The target is ribosomal RNA large subunit methyltransferase H 1 from Thermoanaerobacter sp.

Target sequence: MNYKVYATGNKIEKFYSDAIKEYQKRLNRFCNISFTNYKNPQQLPKQQIDKYYKIGILPSGKSLSSEELAEKIKELELSAKTDILIVIGNEEIPLNESISISPMEMSLGLASTILFEQLYRAYKILNNEPYHK

Starting antibody Fv, numbered sequentially along each chain: VH: QVQLVQSGAEVKKPGASVKVSCKGSGYTFTDGFIHWVRQAPGQRLEWIGEIDPDNDKTRYNQKFKGRVTLTVDISASTAYMELSSLRSEDTAVYYCARLKNGKHYFDIWGQGTLVTVSS VL: DVVMTQSPLSLPVTPGEPASISCRSSQSLLTDLGIRLLNWYLQKPGQSPQLLIYGVSFRFSGVPDRFSGSGSGTDFTLKISRVEAEDVGVYYCMQTYEPPWTFGQGTKVEIK

Predicted structure:
């Protein structure tokens, strides 16, 4: 699984970016994953992303349990959808689907940190490894 | 409550300079770019440039060829546009507008500042 | 520079009737991520511009649902399903794809 995570918005505070880097390091056993924060949509780099399965993190998205997220990752892999683009906080990008982290409003840094922790949790579930919060 | 308030109208002679202020209130000033747009009488809106208050980086419309300078005073939550070597064609209403981080549109506009250039 | 062309430039309307405004760009405004960098503004008499529609078709907060936007990569349309007296003013399309960011000529909507 190859993940690109794009976030657009305010600069992410250091303690959130440090947490994201820690979860990214832990996730490297299971997948390739990168995180990039851009101030505005015009600053997003042109890349070969037309092959990517696009998931939005939006308040209007579907709420999933940690077990349901793990099952979704398994289903995507079995369907050969192994290049995943995750977009946080942009409603304009055409998406294949969307997920909601919370009905509550939160900062971009916190939402991104939660996403990374939940991805890590999902991989621990899929590999039958213990993990507690 | 979120607003941009601009300085008052100005009358200038050709060759002079003008400095228009734009004060933001009701939001964290570094959470968006300040853009400047002008409208000459009977003409379309024209983009002048932008400044990022977070790092003072600017971009300018090349049409103004070094005549425009954008600055920010973060402690005063105020952006400034200075236009030098004024010509009669620079007579216009000058607007500031916010482009909030994460967006690509102007969500808040200042009330406009009329700059009249005449001899 | 990206040239934005509006039509009509003047649009007299009767209240309660629909209105349609065209905007065309000299190049595609579609990003690689599929965002279309085309916005619509209304400048009411004696006022600053105000945002109506962003990203071709998304209504800004507080904009009535009688306003709608549609388009392709170069051809865009703003529709008002039933014009009201408060809708008079000059409508502008704007691209934010490539600097300098540019506006259309404007379409003056007025009650006849």
């Amino acid at each position: 699984m190859n993940y690109k995570v794009y976030a657009t918005g305010n600069k992410i505070e250091k303690f959130y970016s440090d947490a994201i880097k820690e979860y990214q390091k832990r996730l490297n056993r299971f997948c390739n994953i990168s995180f990039t924060n851009y101030k505005n949509p015009q600053q997003l780099p042109k890349q070969q992303i037309d092959k990517y399965y696009k998931i939005g993190i939006l308040p209007s998205g579907k709420s999933l349990s940690s077990e349901e997220l793990a099952e979704k990752i398994k289903e995507l892999e079995l369907s050969a959808k192994t290049d995943i683009l995750i977009v946080i906080g942009n409603e304009e990008i055409p998406l294949n689907e969307s997920i909601s982290i919370s009905p509550m409003e939160m900062s971009l840094g916190l939402a991104s940190t939660i996403l990374f922790e939940q991805l890590y949790r999902a991989y621990k579930i899929l590999n039958n490894e213990p993990y507690h919060k | 409550q979120v607003q941009l308030v601009q300085s008052g109208a100005e009358v200038k002679k050709p060759g002079a300079s003008v400095k228009v202020s734009c004060k933001g209130s009701g939001y964290t000033f570094t959470d968006g770019f300040i853009h400047w747009v002008r409208q000459a009488p009977g003409q379309r809106l024209e983009w002048i440039g932008e400044i990022d208050p977070d790092n003072d980086k600017t971009r300018y419309n090349q049409k103004f060829k070094g005549r425009v300078t954008l600055t920010v005073d973060i402690s005063a939550s105020t952006a400034y546009m200075e236009l030098s070597s004024l010509r009669s064609e620079d007579t216009a209403v000058y607007y500031c507008a916010r482009l909030k981080n994460g967006k690509h549109y102007f969500d808040i506009w200042g009330q406009g500042t009329l700059v009249t250039v005449s001899s | 520079d990206v040239v934005m062309t509006q039509s009509p430039l003047s649009l007299p309307v009767t209240p309660g009737e629909p209105a349609s405004i065209s905007c065309r760009s000299s190049q595609s405004l579609l990003t690689d991520l599929g965002i279309r960098l085309l916005n619509w503004y209304l400048q009411k008499p004696g006022q600053s511009p105000q945002l109506l529609i962003y990203g071709v078709s998304f209504r800004f907060s507080g904009v009535p649902d009688r306003f709608s936007g549609s388009g392709s990569g170069t051809d865009f349309t703003l529709k008002i399903s039933r014009v009201e007296a408060e809708d008079v003013g000059v409508y502008y399309c704007m691209q934010t794809y490539e600097p300098p960011w540019t506006f259309g000529q404007g379409t003056k909507v007025e009650i006849k």

Nothing here has been tested in an assay; all structures and effects on binding are a model's predictions.

Problem: Should I expect valine in place of heavy-chain Lys103, in CDR-H3, to leave binding intact or change it?

Solution: Change it, for the worse, the model predicts. In the parent sequence, meaning the best design so far, Lys103 hydrogen-bonds through its backbone to target Asn40. Valine could make that bond too, but its branched side chain may shift the loop. The candidate has no reliable pose to confirm this and is set aside.

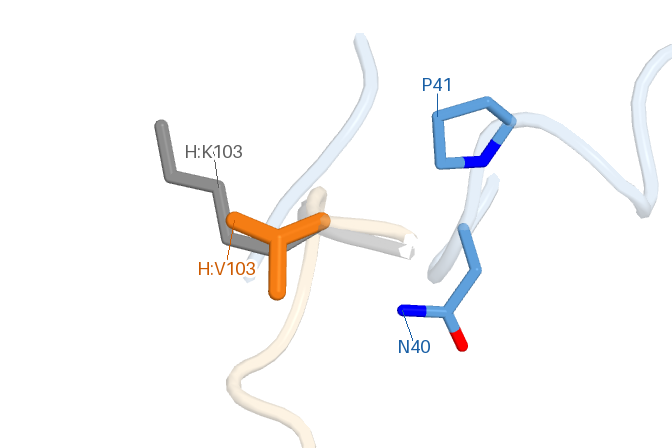
Valine (orange) in place of heavy-chain Lys103 (gray), overlaid on the parent pose, with target Asn40 and Pro41 (blue). Only one of the repeated predictions is pictured each time, with dashes for its possible hydrogen bonds; only those that persist from model to model count as bonds in the text.

Problem: True or false: a candidate with leucine in place of heavy-chain Phe33 and tyrosine in place of heavy-chain Lys103 would outperform the parent sequence.

Solution: False, it is predicted to underperform. Phe33, in CDR-H1, lies against target Lys39, and leucine may cover that long side chain less well than a flat ring does. The pose is uncertain, and neither substitution can be blamed alone.

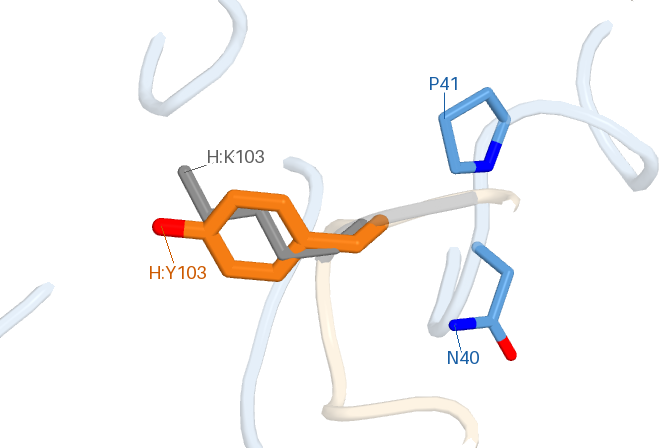
Tyrosine in place of heavy-chain Lys103, with target Asn40 and Pro41.

Problem: What does arginine in place of heavy-chain Lys103 do to binding?

Solution: It weakens predicted binding. Arginine keeps the positive charge, so charge alone seems insufficient here. No dependable pose emerges, and the backbone bond to target Asn40 does not explain the preference for lysine.

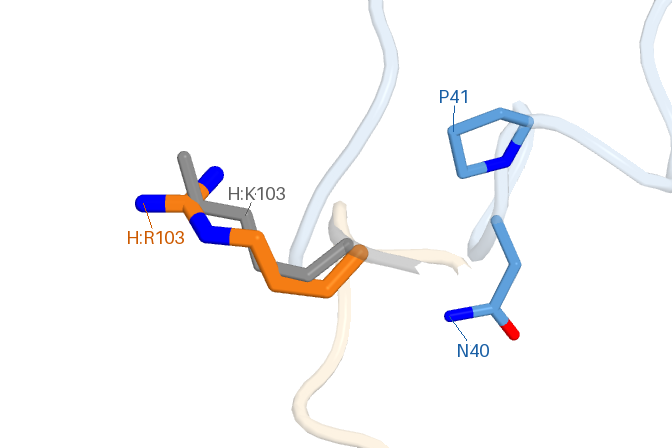
Arginine in place of heavy-chain Lys103, with target Asn40 and Pro41.

Problem: With tyrosine in place of heavy-chain Lys100 and tryptophan in place of heavy-chain Gly102, both in CDR-H3, is binding tightened or loosened?

Solution: Loosened greatly, by the look of the prediction. In the parent sequence, Lys100 only grazes target Asn40, while Gly102 forms a hydrogen bond with target Lys39, backbone to backbone. Such a close approach may leave no room for tryptophan, though this candidate cannot be placed with confidence and does not separate the two effects.

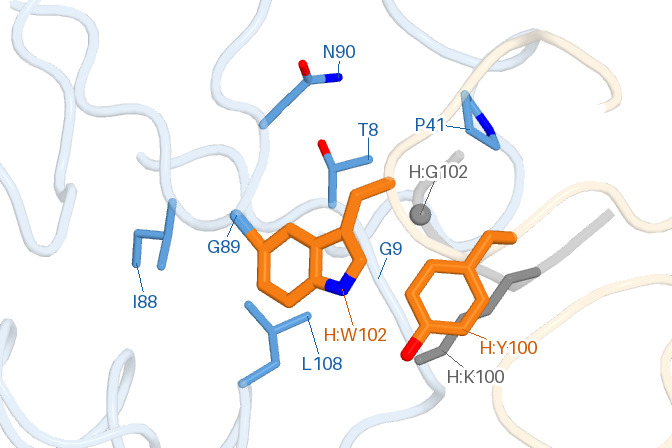
Tyrosine and tryptophan in place of heavy-chain Lys100 and Gly102, with target residues including Thr8, Gly9, Pro41 and Gly89.

Problem: Judge the candidate with threonine in place of heavy-chain Gly102: does binding drop?

Solution: Yes, modelled binding drops steeply. Even a modest side chain, introduced alone, leaves no trustworthy pose. The backbone pairing with target Lys39 probably depends on glycine's small size or its unusual freedom to bend.

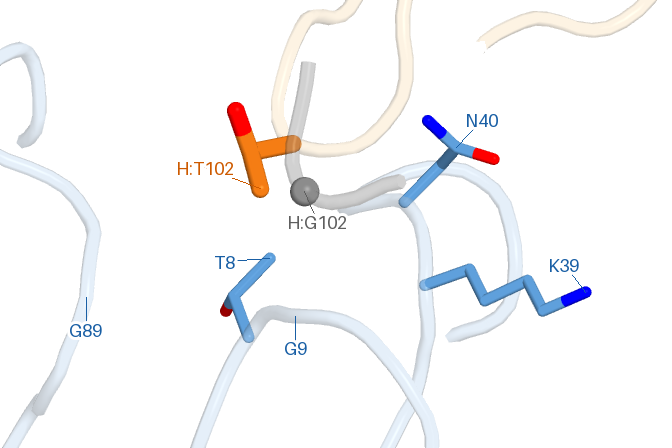
Threonine in place of heavy-chain Gly102, with target Thr8, Gly9, Lys39, Asn40 and Gly89.

Problem: Should I expect glutamate in place of heavy-chain Asp52, in CDR-H2, to leave binding intact or change it?

Solution: Leave it about intact, according to the model. The longer acid preserves the salt bridge to target Lys39 and adds packing against it, while heavy-chain Lys103 loses its backbone bond to target Asn40. With no clear gain, the parent sequence keeps aspartate.

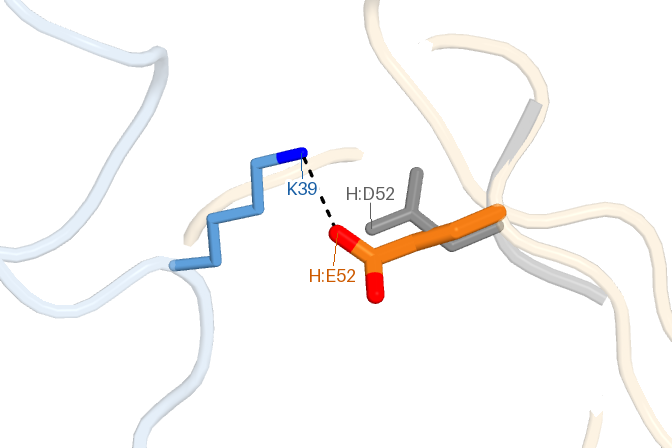
Glutamate in place of heavy-chain Asp52, with target Lys39.

Problem: True or false: a candidate with glutamine in place of heavy-chain Asp54, also in CDR-H2, would outperform the parent sequence.

Solution: False, it is expected to fall far short. Asp54 supplies a second salt bridge to target Lys39. Glutamine can form hydrogen bonds but is neutral, so the missing charge is a likely cause, although the new pose is unresolved.

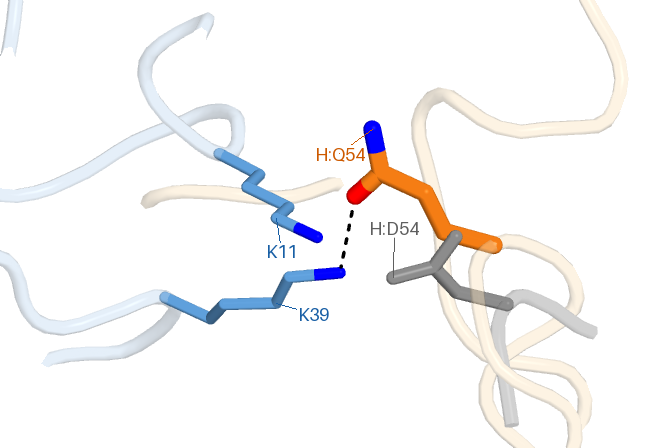
Glutamine in place of heavy-chain Asp54, with target Lys11 and Lys39.

Problem: What do tyrosine in place of heavy-chain Gly102 and arginine in place of light-chain Leu33 do to binding?

Solution: They weaken computed binding severely. Leu33, in CDR-L1, nestles among target Tyr6, Leu44, Ile49 and Ile93, a hydrophobic patch that should suit a charged side chain poorly. However, losing Gly102 is already very costly, and with no credible pose, arginine's share remains unknown.

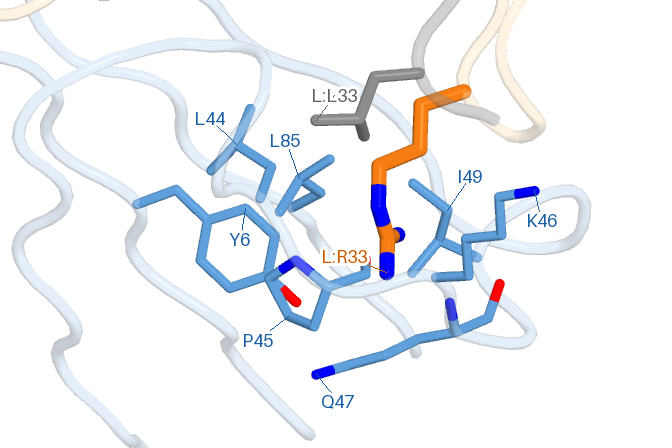
Arginine in place of light-chain Leu33, overlaid on the parent pose, with target residues including Tyr6, Leu44, Ile49 and Leu85.

Problem: With glutamine in place of heavy-chain Lys100, is binding tightened or loosened?

Solution: Loosened, going by the model. Lys100 has only marginal contact with target Asn40, and the candidate settles into no convincing pose, so the contacts do not explain the loss.

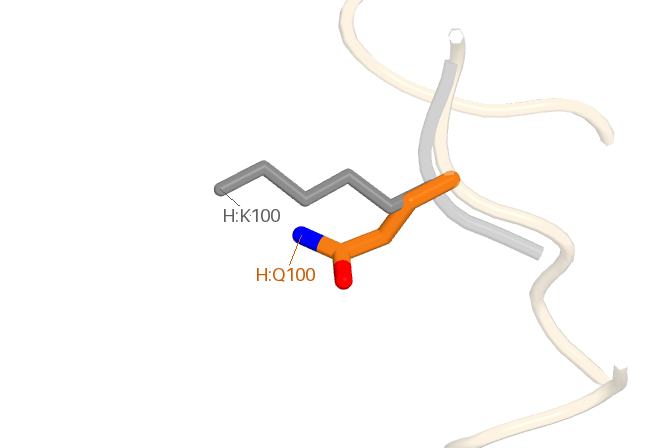
Glutamine in place of heavy-chain Lys100, with no target residue near enough to draw.

Problem: Judge the candidate with serine in place of heavy-chain Asp31, in CDR-H1: does binding drop?

Solution: Yes, it is predicted to drop. Asp31 rests against target Asn10 and hydrogen-bonds to it. Shorter and uncharged, serine may hold that amide less well, though the pose is too uncertain to tell.

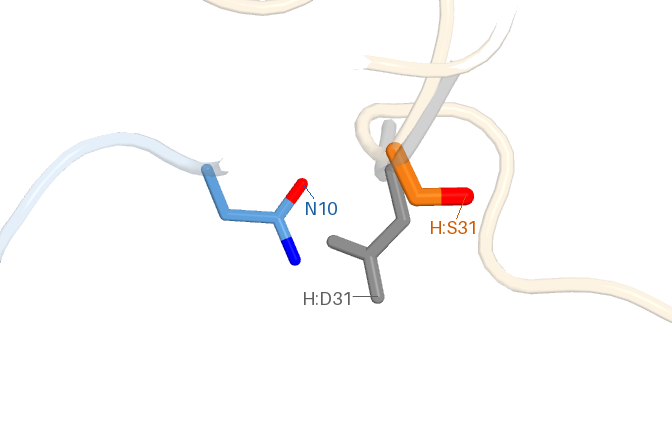
Serine in place of heavy-chain Asp31, with target Asn10.

Problem: Should I expect phenylalanine in place of light-chain Leu37 and tyrosine in place of light-chain Gly55 to leave binding intact or change it?

Solution: Change it, much for the better, the model predicts. Leu37, in CDR-L1, scarcely reaches target Gln42, whereas phenylalanine presses against both Pro41 and Gln42. In CDR-L2, tyrosine turns a glancing contact with target Glu92 into packing. The rings plausibly fill spare room, but neither earns the credit alone.

Heavy-chain contacts shift too. Lys103 trades its backbone bond to target Asn40 for a salt bridge to target Glu92. His104 loses its hydrogen bond to that glutamate and gains packing against target Asn40 and Gln42. This candidate becomes the parent sequence.

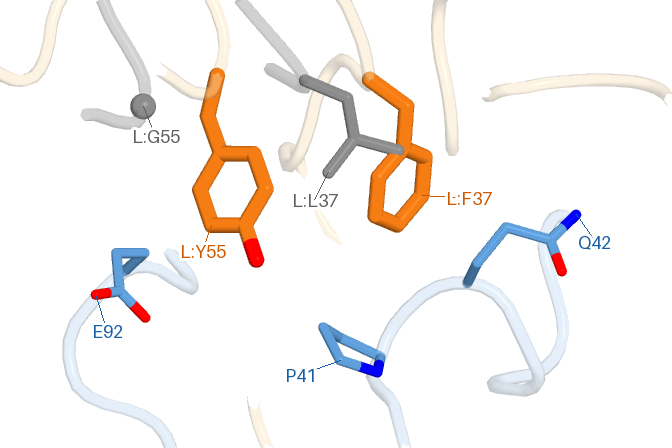
Phenylalanine and tyrosine in place of light-chain Leu37 and Gly55, with target Pro41, Gln42 and Glu92.

Problem: True or false: a candidate with serine in place of heavy-chain His104, in CDR-H3, would outperform the parent sequence.

Solution: True, it is predicted to outperform it. Histidine leans on target Asn40, Pro41 and Gln42, while serine instead hydrogen-bonds to Gln42. The smaller residue may let the loop sit closer: heavy-chain Lys100 and Lys103 gain backbone bonds to target Asn40, and heavy-chain Asn101 meets target Gly9. Light-chain Tyr97 loses a backbone bond to target Gln42. Serine is carried forward.

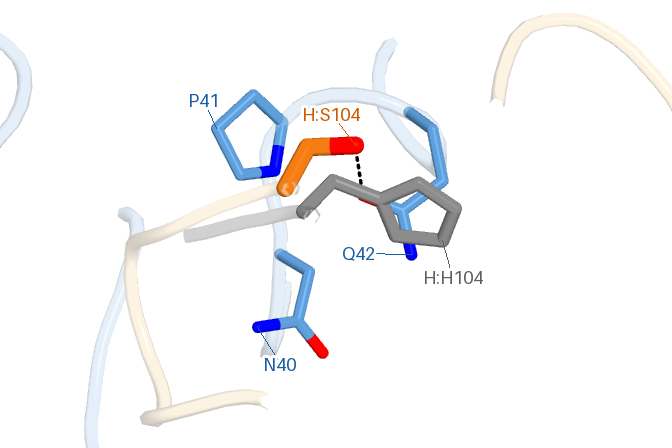
Serine in place of heavy-chain His104, with target Asn40, Pro41 and Gln42.

Problem: What do proline in place of heavy-chain Lys100 and arginine in place of heavy-chain Ser104 do to binding?

Solution: They weaken modelled binding sharply. Arginine contacts target Pro41 and Gln42, hydrogen-bonding to the former's backbone, but the new proline makes no lasting contact. The backbone bonds from heavy-chain positions 100 and 103 to target Asn40 vanish, and light-chain Thr31 and Asp32 lose contacts with target Lys46. Proline's rigid backbone, arginine's bulk or both may disturb the loop.

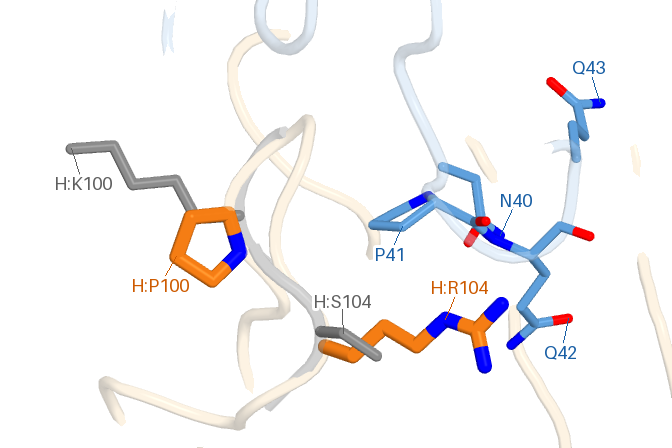
Proline and arginine in place of heavy-chain Lys100 and Ser104, with target Asn40 through Gln43.

Problem: With isoleucine in place of heavy-chain Asn101, in CDR-H3, is binding tightened or loosened?

Solution: Loosened, the prediction suggests. Isoleucine keeps the packing against target Gly9 and Asn10 and also reaches Lys39, but it lacks asparagine's hydrogen bond to Asn10. Heavy-chain Asp31 loses its bond to the same residue. Extra nonpolar contact appears to be poor compensation.

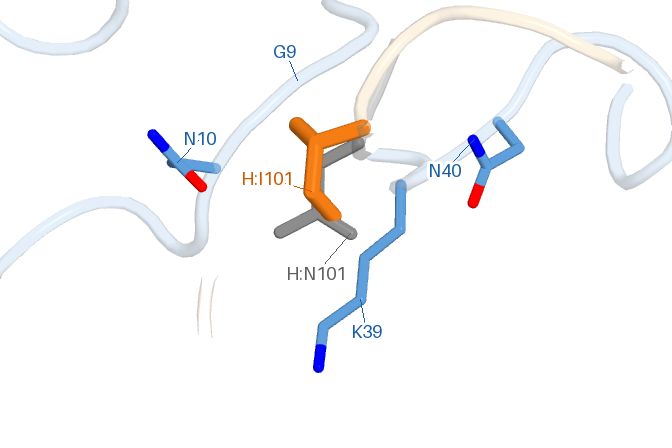
Isoleucine in place of heavy-chain Asn101, with target Gly9, Asn10, Lys39 and Asn40.

Problem: Judge the candidate with threonine in place of heavy-chain Leu99, in CDR-H3: does binding drop?

Solution: Yes, computed binding drops. Leucine merely brushes target Asn40 and Gln42, and threonine holds no consistent contact. Despite some new contacts elsewhere, heavy-chain Lys100 and Lys103 lose their backbone bonds to target Asn40, which suggests that leucine helps support the loop's shape.

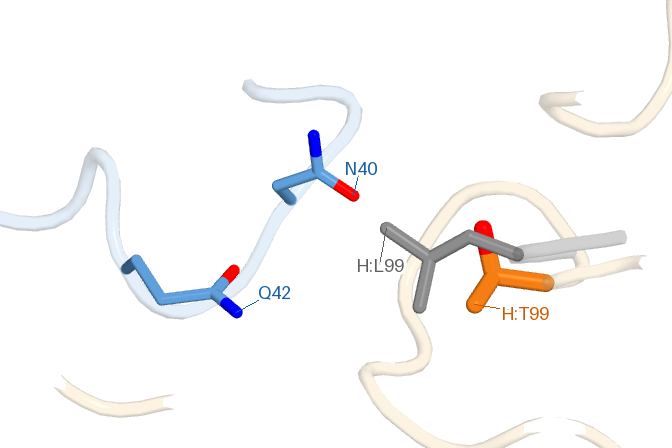
Threonine in place of heavy-chain Leu99, with target Asn40 and Gln42.

Problem: Should I expect glycine in place of light-chain Tyr55 to leave binding intact or change it?

Solution: Change it, for the better, in the model. Restoring glycine gives up the ring's packing against target Glu92, and heavy-chain Lys103 loses its salt bridge there. In exchange, heavy-chain Ser104 hydrogen-bonds to target Glu92, lies against Pro41 and now bonds to Gln42 through its own backbone. Removing the ring may make room for this arrangement, and glycine is kept.

This hints that light-chain Phe37 drives the earlier paired gain, though heavy-chain position 104 differs between the two comparisons.

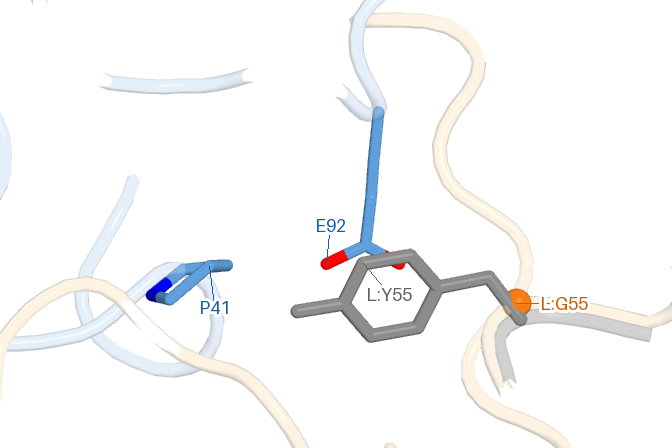
Glycine in place of light-chain Tyr55, with target Pro41 and Glu92.

The best candidate overall has phenylalanine in place of light-chain Leu37 and serine in place of heavy-chain His104. Its interface is confidently modelled, and it is predicted to bind far better than the starting antibody.

Final sequence: VH: QVQLVQSGAEVKKPGASVKVSCKGSGYTFTDGFIHWVRQAPGQRLEWIGEIDPDNDKTRYNQKFKGRVTLTVDISASTAYMELSSLRSEDTAVYYCARLKNGKSYFDIWGQGTLVTVSS VL: DVVMTQSPLSLPVTPGEPASISCRSSQSLLTDLGIRFLNWYLQKPGQSPQLLIYGVSFRFSGVPDRFSGSGSGTDFTLKISRVEAEDVGVYYCMQTYEPPWTFGQGTKVEIK

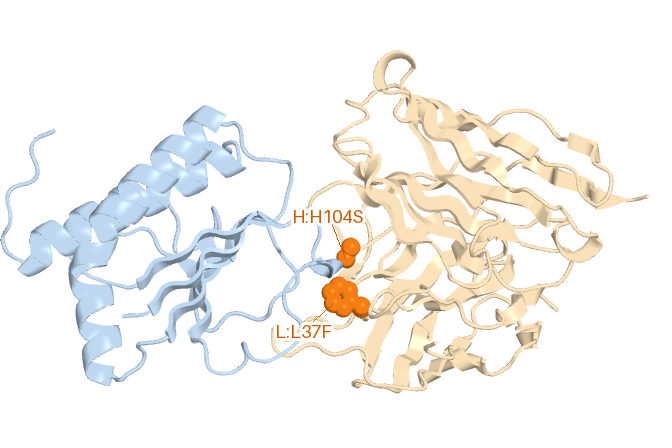
The whole final complex, with the target pale blue, the binder pale orange and side chains that differ from the start as orange spheres.

On the heavy chain, the predictions favor acids at positions 52 and 54 around target Lys39, with Phe33 alongside; either acid serves at 52. They also favor Asp31 and Asn101 as hydrogen-bond partners for target Asn10. CDR-H3 does best with glycine at 102 and a small, polar serine at 104, while Leu99, Lys100 and Lys103 seem to help keep its backbone against target Lys39 and Asn40.

On the light chain, the favored arrangement sets hydrophobic Leu33 in the target's Tyr6, Leu44, Ile49 and Ile93 patch, and aromatic Phe37 against target Pro41 and Gln42. Once heavy-chain Ser104 is present, glycine is preferred to tyrosine at light-chain position 55.

The predictions argue against giving heavy-chain Gly102 a side chain, neutralizing heavy-chain Asp54, trading hydrogen bonds to target Asn10 for packing, or assuming that a CDR-H3 residue is free to change because its side chain has little contact with the target.